The site posed the problem of gripping a helix on which greasy and charged side chains lie side by side. Leucines alternate with lysine, arginine and acidic residues up to the end of the chain, so a binder had to cover hydrocarbon while accommodating charges of both signs. The target was a Peptidase S74 domain-containing protein from Marseilleviridae, possibly just one domain of it, and the binder was a nanobody, numbered sequentially along its chain. Every structure and outcome here was computed, with effects on binding inferred from models of the complex and never measured.

Target sequence: MENARELDVDTEKLQNISVKTYELGGVKDYGIVPSELEEIFPELVVKNAKGEAVGIRHLSLISLLLAEVQRLSKKLDELE

Starting nanobody: EVQLVESGGGLVQAGGSLRLSCVASGITVSTAELAWYRQPPGNERDWVATIYQILTKEADSVKGRFTVSRDNAKNTLYLQMNSLEPEDTATYYCWDKKNNIWGQGTLVTVSS

Modelled complex:
């Protein structure tokens, strides 16, 4: 880890991510469509050589989700 | 221009229920921080409940009896008031925190 510094990302944008239900081989599962995520958080998207969104940086997403949970927890204490 | 218009107030017996509505224009209810306040006769405005994104919070005096909610399609904020008590008698206002805009208020009178 190089050049670590305070998070400078607007994690509030995570609220706009749509989580989908889908089936694969008759099995129900959940996920995020990479092209939809690109509209909101392009830095979390893995692209192929053609520039097409084909994957998600899930470990980075977990860290941002933690930051968003912390923001919301603090906000909840501050609500009047 | 931001406008908030409350409705649904009236006279109700103690133990009764009312639902207040606050129709918003000029803001998007789904993303706004919106609150209900109330002003009892001769008293200051008191915070009642707030909604912000997935968060809701109610004042201790109304917790379990009042529920704040919204309908994004109607761009409307609600306050469901159950088990009303005479002490809940007040003018109820909705408030948009970002723009510091208040509605005109709707009067709720709870009789014994």
């Amino acid at each position: 880890m190089e050049n670590a510094r305070e998070l400078d990302v607007d994690t509030e944008k995570l609220q706009n991510i749509s989580v989908k239900t889908y089936e694969l081989g008759g099995v129900k599962d959940y996920g995020i469509v990479p092209s939809e995520l690109e509209e909101i958080f392009p830095e979390l998207v893995v692209k192929n050589a053609k520039g097409e969104a084909v994957g998600i940086r899930h470990l980075s997403l977990i860290s941002l989700l933690l930051a968003e949970v912390q923001r919301l927890s603090k906000k909840l204490d501050e609500l009047e | 221009e931001v406008q908030l218009v409350e409705s649904g107030g009236g006279l109700v017996q103690a133990g009764g229920s009312l639902r207040l509505s606050c129709v918003a224009s000029g803001i998007t209810v789904s993303t706004a921080e919106l609150a209900w306040y109330r002003q009892p006769p001769g008293n200051e405005r008191d915070w009642v409940a707030t909604i912000y994104q997935i968060l809701t919070k109610e004042a201790d005096s109304v917790k379990g009896r009042f529920t704040v909610s919204r309908d994004n399609a109607k761009n409307t904020l609600y306050l469901q008031m159950n088990s009303l008590e005479p002490e809940d008698t007040a003018t109820y206002y909705c408030w948009d925190k970002k723009n510091n805009i208040w509605g005109q208020g709707t009067l709720v009178t709870v009789s014994s």

The target presented E12 and Q15 on one helix, the stretch from E68 to L79 on another, and the terminal E80. In the starting model, the nanobody's CDR2 lay along this surface, while E33 in CDR1 formed a salt bridge with target K75. All changes below were made in the nanobody.

Step 1 combined L55R and T56G in CDR2, and the variant ranked far worse than the start. L55 had rested against target L72, K75 and L76, whereas T56 only grazed L76. The variant could not be placed reliably on the target. Arginine may have been unwelcome among leucines and beside a lysine, and glycine may have loosened the loop.

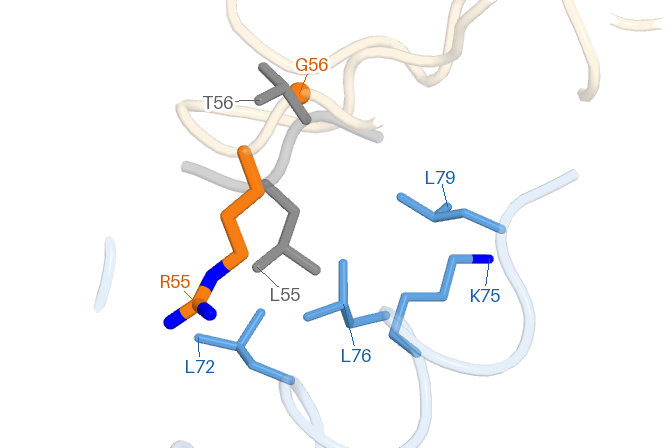
L55R and T56G laid onto the earlier pose near target L72, K75, L76 and L79, with old side chains in gray, new ones in orange and target residues in blue. Dashes in these pictures mark polar contacts in a single prediction; only those that persist from model to model count as bonds in the text.

In step 2, E33K and L55I were expected to reduce affinity sharply, and no dependable pose emerged. Lysine would turn the salt bridge with target K75 into a meeting of like charges. Isoleucine, which branches next to the backbone, might also fit the leucine patch less well.

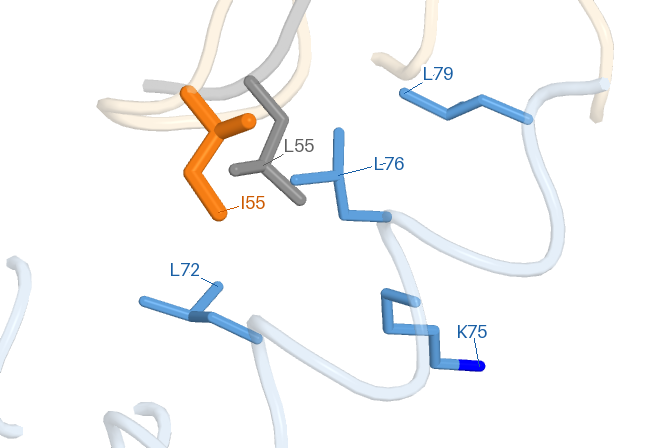
L55I with target L72, K75, L76 and L79.

Step 3 paired I54Y with L55V and ranked far worse, leaving the start as the running best. Both original CDR2 residues had leaned on target L72. The new arrangement was too uncertain to interpret, but enlarging one side chain while shortening its neighbor could have spoiled their shared fit.

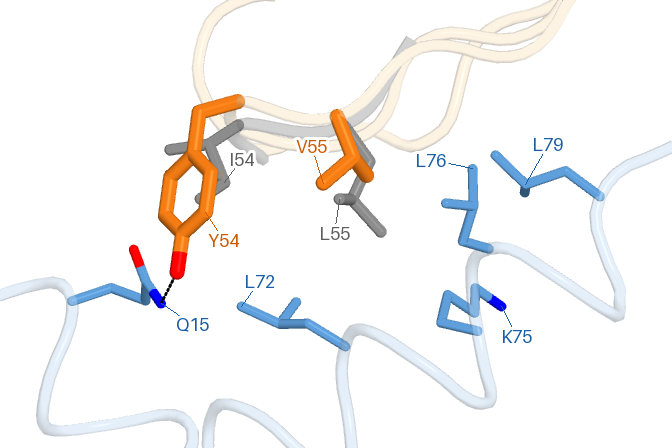
I54Y and L55V with target Q15, L72, K75, L76 and L79.

Step 4 introduced T50A and L55M, which were predicted to stabilize the complex and became part of the running best. A50 in CDR2 stayed against target L79 but gave up threonine's hydrogen bond to the E80 backbone. M55 kept L72 and L76 and let go of K75. The pose shifted: framework Y37 gained a hydrogen bond to the L79 backbone, while K57 left L79 and Y52 lost its bond to target E12. The nanobody's E33 now touched L79 but also lay near the like charge of target E78. A smaller residue at 50 and a more flexible one at 55 may together have let the helix settle differently.

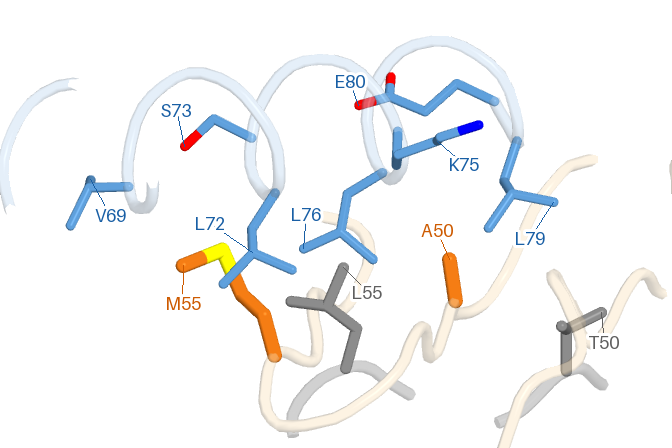
T50A and L55M with target L72, K75, L76, L79 and E80.

With E33Q and T56S, step 5 ranked better and took over as the running best. E33 had been attracted to target K75 but sat uncomfortably near E78. Neutral Q33 hydrogen-bonded to E78 and the K75 backbone, and packed against K75 and L79. An amide can both donate and accept hydrogen bonds, which plausibly suited a spot between opposite charges. S56 skimmed L76 just as threonine had, so the contacts pointed to position 33, although neither change was tested alone.

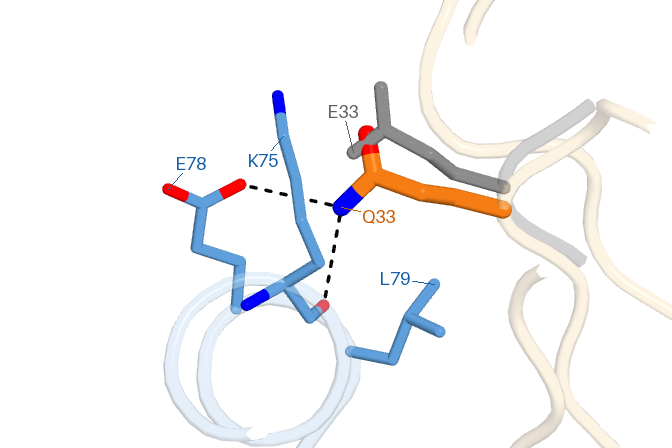
E33Q with target K75, E78 and L79.

Step 6 tried I51T and M55L, and affinity was expected to fall. Position 51 in CDR2 had only brushed target L76 and L79, and threonine retained just the light touch on L79. L55 regained K75. Meanwhile Q33 lost its packing on K75 and its bonds to E78 and the K75 backbone, bonding instead to the K75 side chain and the E80 backbone. That rearrangement may have been the cost.

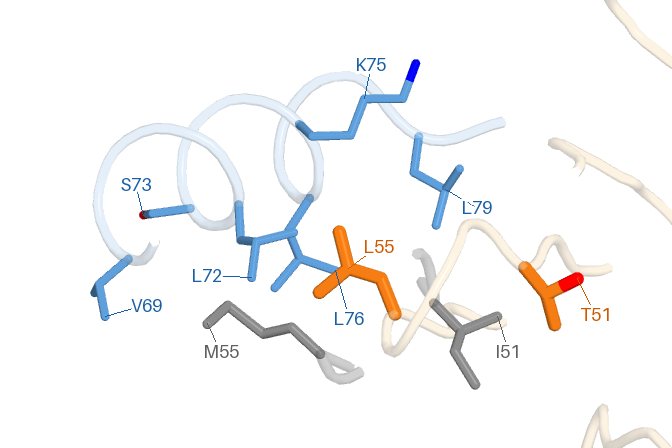
I51T and M55L with target L72, K75, L76 and L79.

Q33F and M55L, in step 7, were predicted to destabilize the complex severely. No trustworthy pose was found, but phenylalanine could not have made Q33's hydrogen bonds to target E78 and the K75 backbone. The share owed to leucine remained unknown.

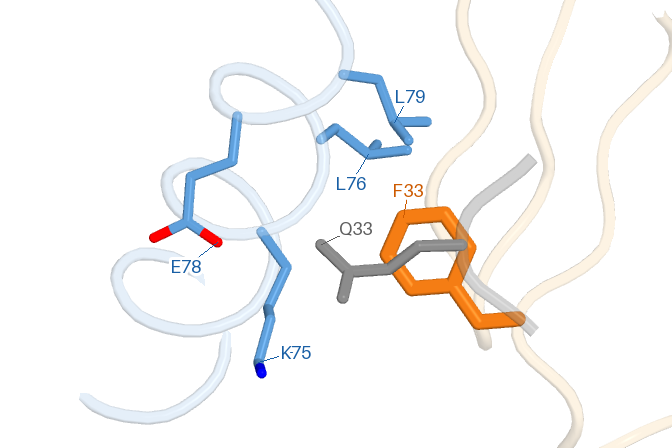
Q33F with target K75, L76, E78 and L79.

Step 8 made A35V in CDR1 and I54V in CDR2, and it ranked worse. V35 met target L79 as alanine had, but the nanobody's W95 lost its packing there and Y37 its backbone bond, which passed to W47. The shorter V54 hardly reached target Q15 and L72, both of which isoleucine had rested on. Crowding around L79 and looser packing at L72 were both plausible causes.

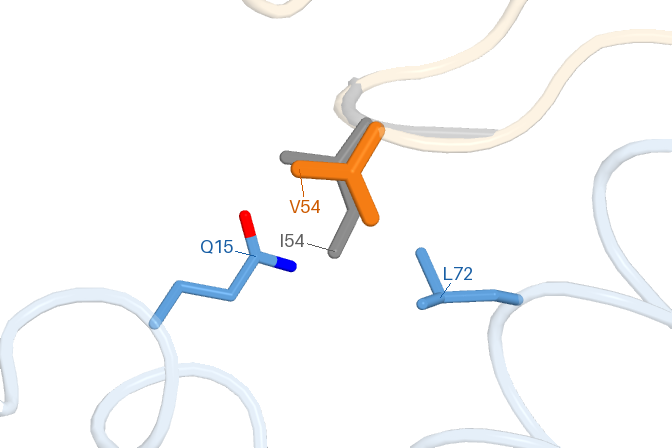
I54V with target Q15 and L72.

In step 9, A50W and W95V ranked far below the running best. A50 in CDR2 and W95 in CDR3 had both flanked target L79, and the variant had no convincing placement. Moving the bulk from one side of that leucine to the other probably blocked its space on one side and removed its cover on the other.

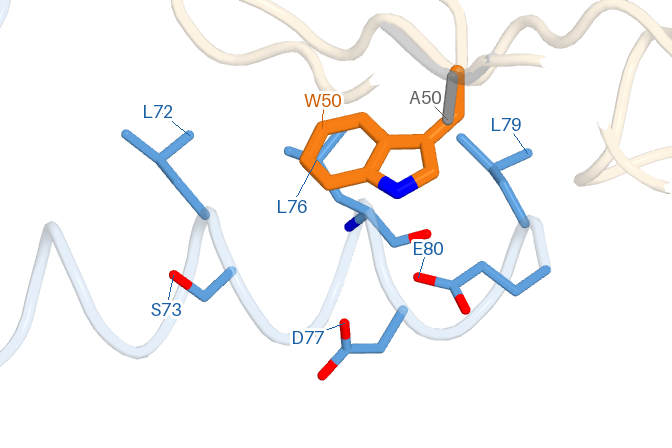
A50W laid onto the earlier pose near target L76, D77, L79 and E80.

Step 10 brought in A50H and Y52Q, with a large expected loss of affinity and no reliable pose. Y52 in CDR2 had hydrogen-bonded to target R71 while lying against L72 and K75, a double role that glutamine would struggle to fill without a ring. Histidine may also have been too large beside L79.

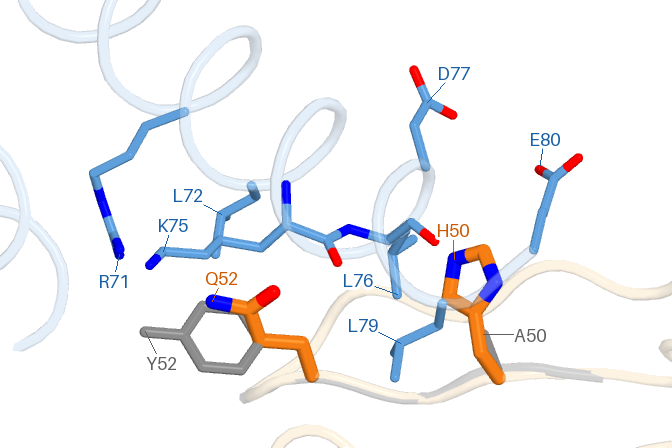
A50H and Y52Q laid onto the earlier pose near target R71, L72, K75 and L79.

Y52V and I54L made up step 11, which ranked far worse. V52 touched target K75 and L76 but lost tyrosine's hold on R71 and L72. L54 kept Q15 and also left L72, and Q33 lost its bonds to E78 and the K75 backbone. Uncovering L72 likely mattered, and the result suggested that hydrophobicity could not make up for shape.

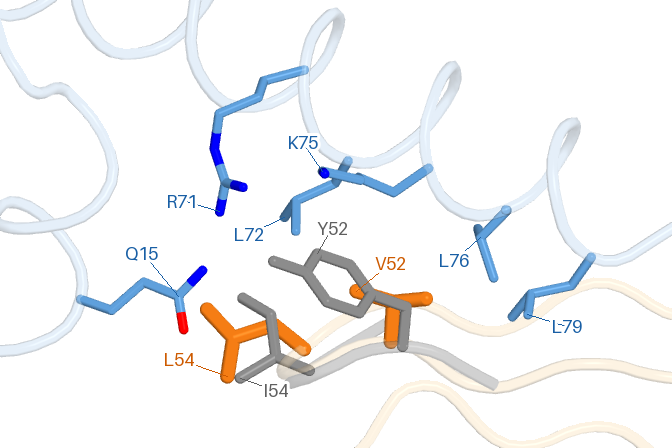
Y52V and I54L with target Q15, R71, L72, K75 and L76.

Step 12 applied A50T and M55L, restoring the starting residues, and was predicted to destabilize the complex greatly. Old contacts returned: T50 bonded to the target's E80 backbone, L55 met K75, Y52 bonded to E12 and K57 to the L79 backbone. Q33, however, traded its bonds to E78 and the K75 backbone for one to the K75 side chain. Its favorable position seemed to depend on A50, M55 or both.

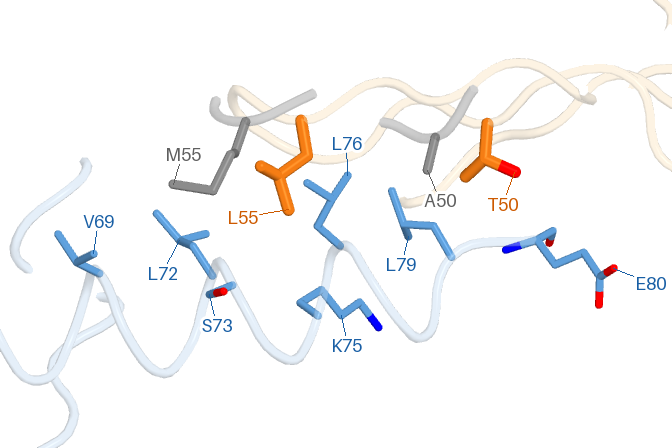
A50T and M55L with target L72, K75, L76, L79 and E80.

For step 13 the changes were Q33E and A50T, and the result ranked far worse, without a credible pose. Glutamate would again bring negative charge near target E78, and threonine would add bulk at L79. Both residues had been present in the starting complex, so the contacts did not fully explain the loss, but keeping M55 was evidently not enough.

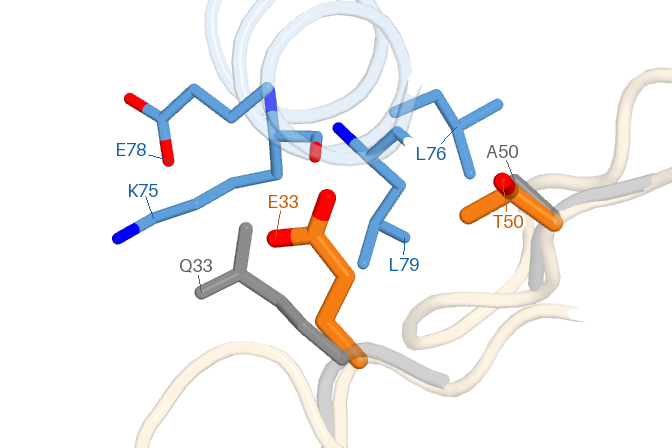
Q33E and A50T laid onto the earlier pose near target K75, L76, E78 and L79.

Step 14 joined A50T to Q53E and was expected to weaken binding greatly. Q53 in CDR2 had hydrogen-bonded to target E12, Q15 and R71 and rested on L72. Glutamate might attract R71, but it cannot donate a hydrogen bond and would repel E12. The pose was unresolved, and T50 could have contributed as well.

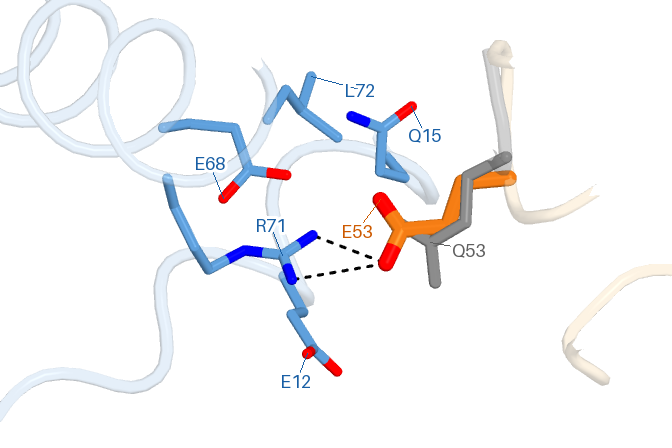
Q53E with target E12, Q15, E68, R71 and L72.

In step 15, Q33F and N100D ranked far worse and gave no dependable model of the interface. N100 in CDR3 had made no lasting contact with the target. Suspicion therefore fell mainly on phenylalanine, which again removed the amide between target K75 and E78, though an indirect effect of the new charge was possible.

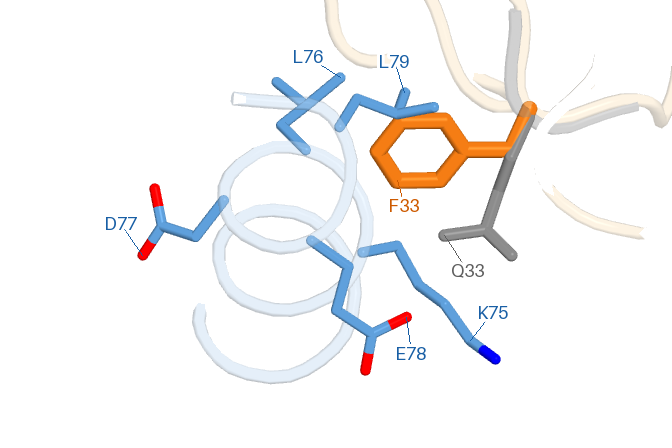
Q33F laid onto the earlier pose near target K75, E78 and L79.

Step 16 tested I51M and I54Q, and a large drop in affinity was predicted. M51 stayed at the fringe of target L76 and L79, like isoleucine. Q54 gained a hydrogen bond to target Q15, but neighboring Q53 lost its own, and the packing of position 54 on Q15 and L72 disappeared. Nonpolar contact had apparently been given up merely to relocate a hydrogen bond.

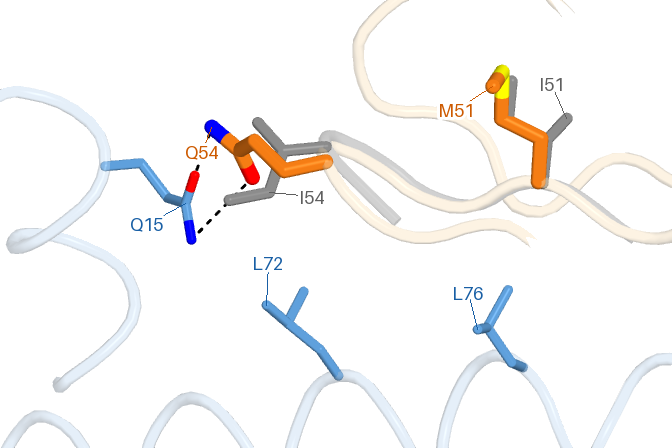
I51M and I54Q with target Q15, L72 and L76.

I54L and M55L, in step 17, ranked far worse. The pose shifted, L54 lost target L72 while keeping Q15, and L55 picked up K75. Q33 again left E78 and the K75 backbone for the K75 side chain and the E80 backbone. Q33 had lost those same bonds in every interpretable model in which M55 reverted to leucine, although a second change was always present.

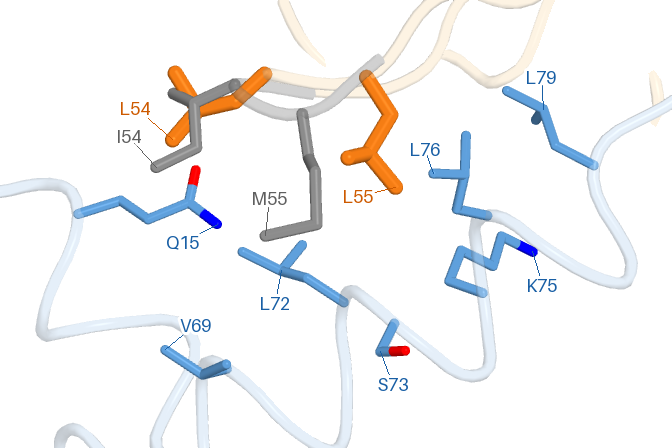
I54L and M55L with target Q15, L72, K75, L76 and L79.

The best design overall came from step 5 and carried E33Q, T50A, L55M and T56S. It ranked far better than the start, and its predicted interface was moderately confident.

Final nanobody: EVQLVESGGGLVQAGGSLRLSCVASGITVSTAQLAWYRQPPGNERDWVAAIYQIMSKEADSVKGRFTVSRDNAKNTLYLQMNSLEPEDTATYYCWDKKNNIWGQGTLVTVSS

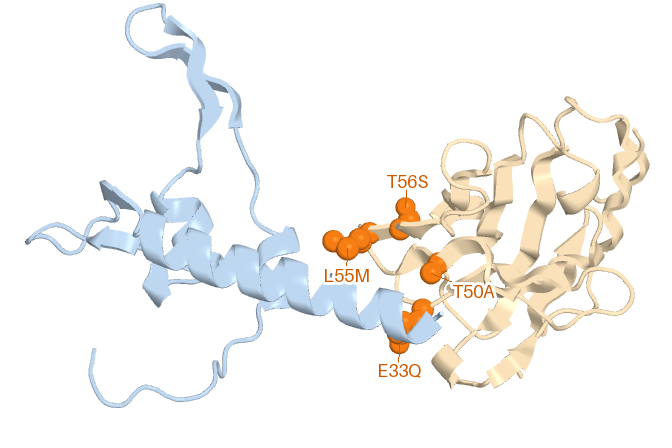
The whole final complex, with the target in pale blue, the nanobody in pale orange and the side chains that differ from the start as orange spheres.

The predictions favored a binder that covered the target's leucines with closely fitted side chains. Target L79 was surrounded by small A35 and A50 together with W95 and K97, while Y37 bonded to its backbone. Target L72 was best served by tyrosine at 52, which also reached R71, by isoleucine at 54, and by flexible methionine at 55, which extended to L76. Where opposite charges lay close together, the models preferred neutral amides: Q33 between target K75 and E78, and Q53 among E12, Q15 and R71. Positive charge found a place at K57, which formed salt bridges with the acidic D77 and E80.

The models argued against anything larger than alanine at 35 or 50, a charged or aromatic residue at 33, glutamate at 53, loss of the ring at 52, and substitutes for I54 or M55, even similar hydrophobic ones. Since every step made two changes, these preferences were inferences from pairs and remained predictions.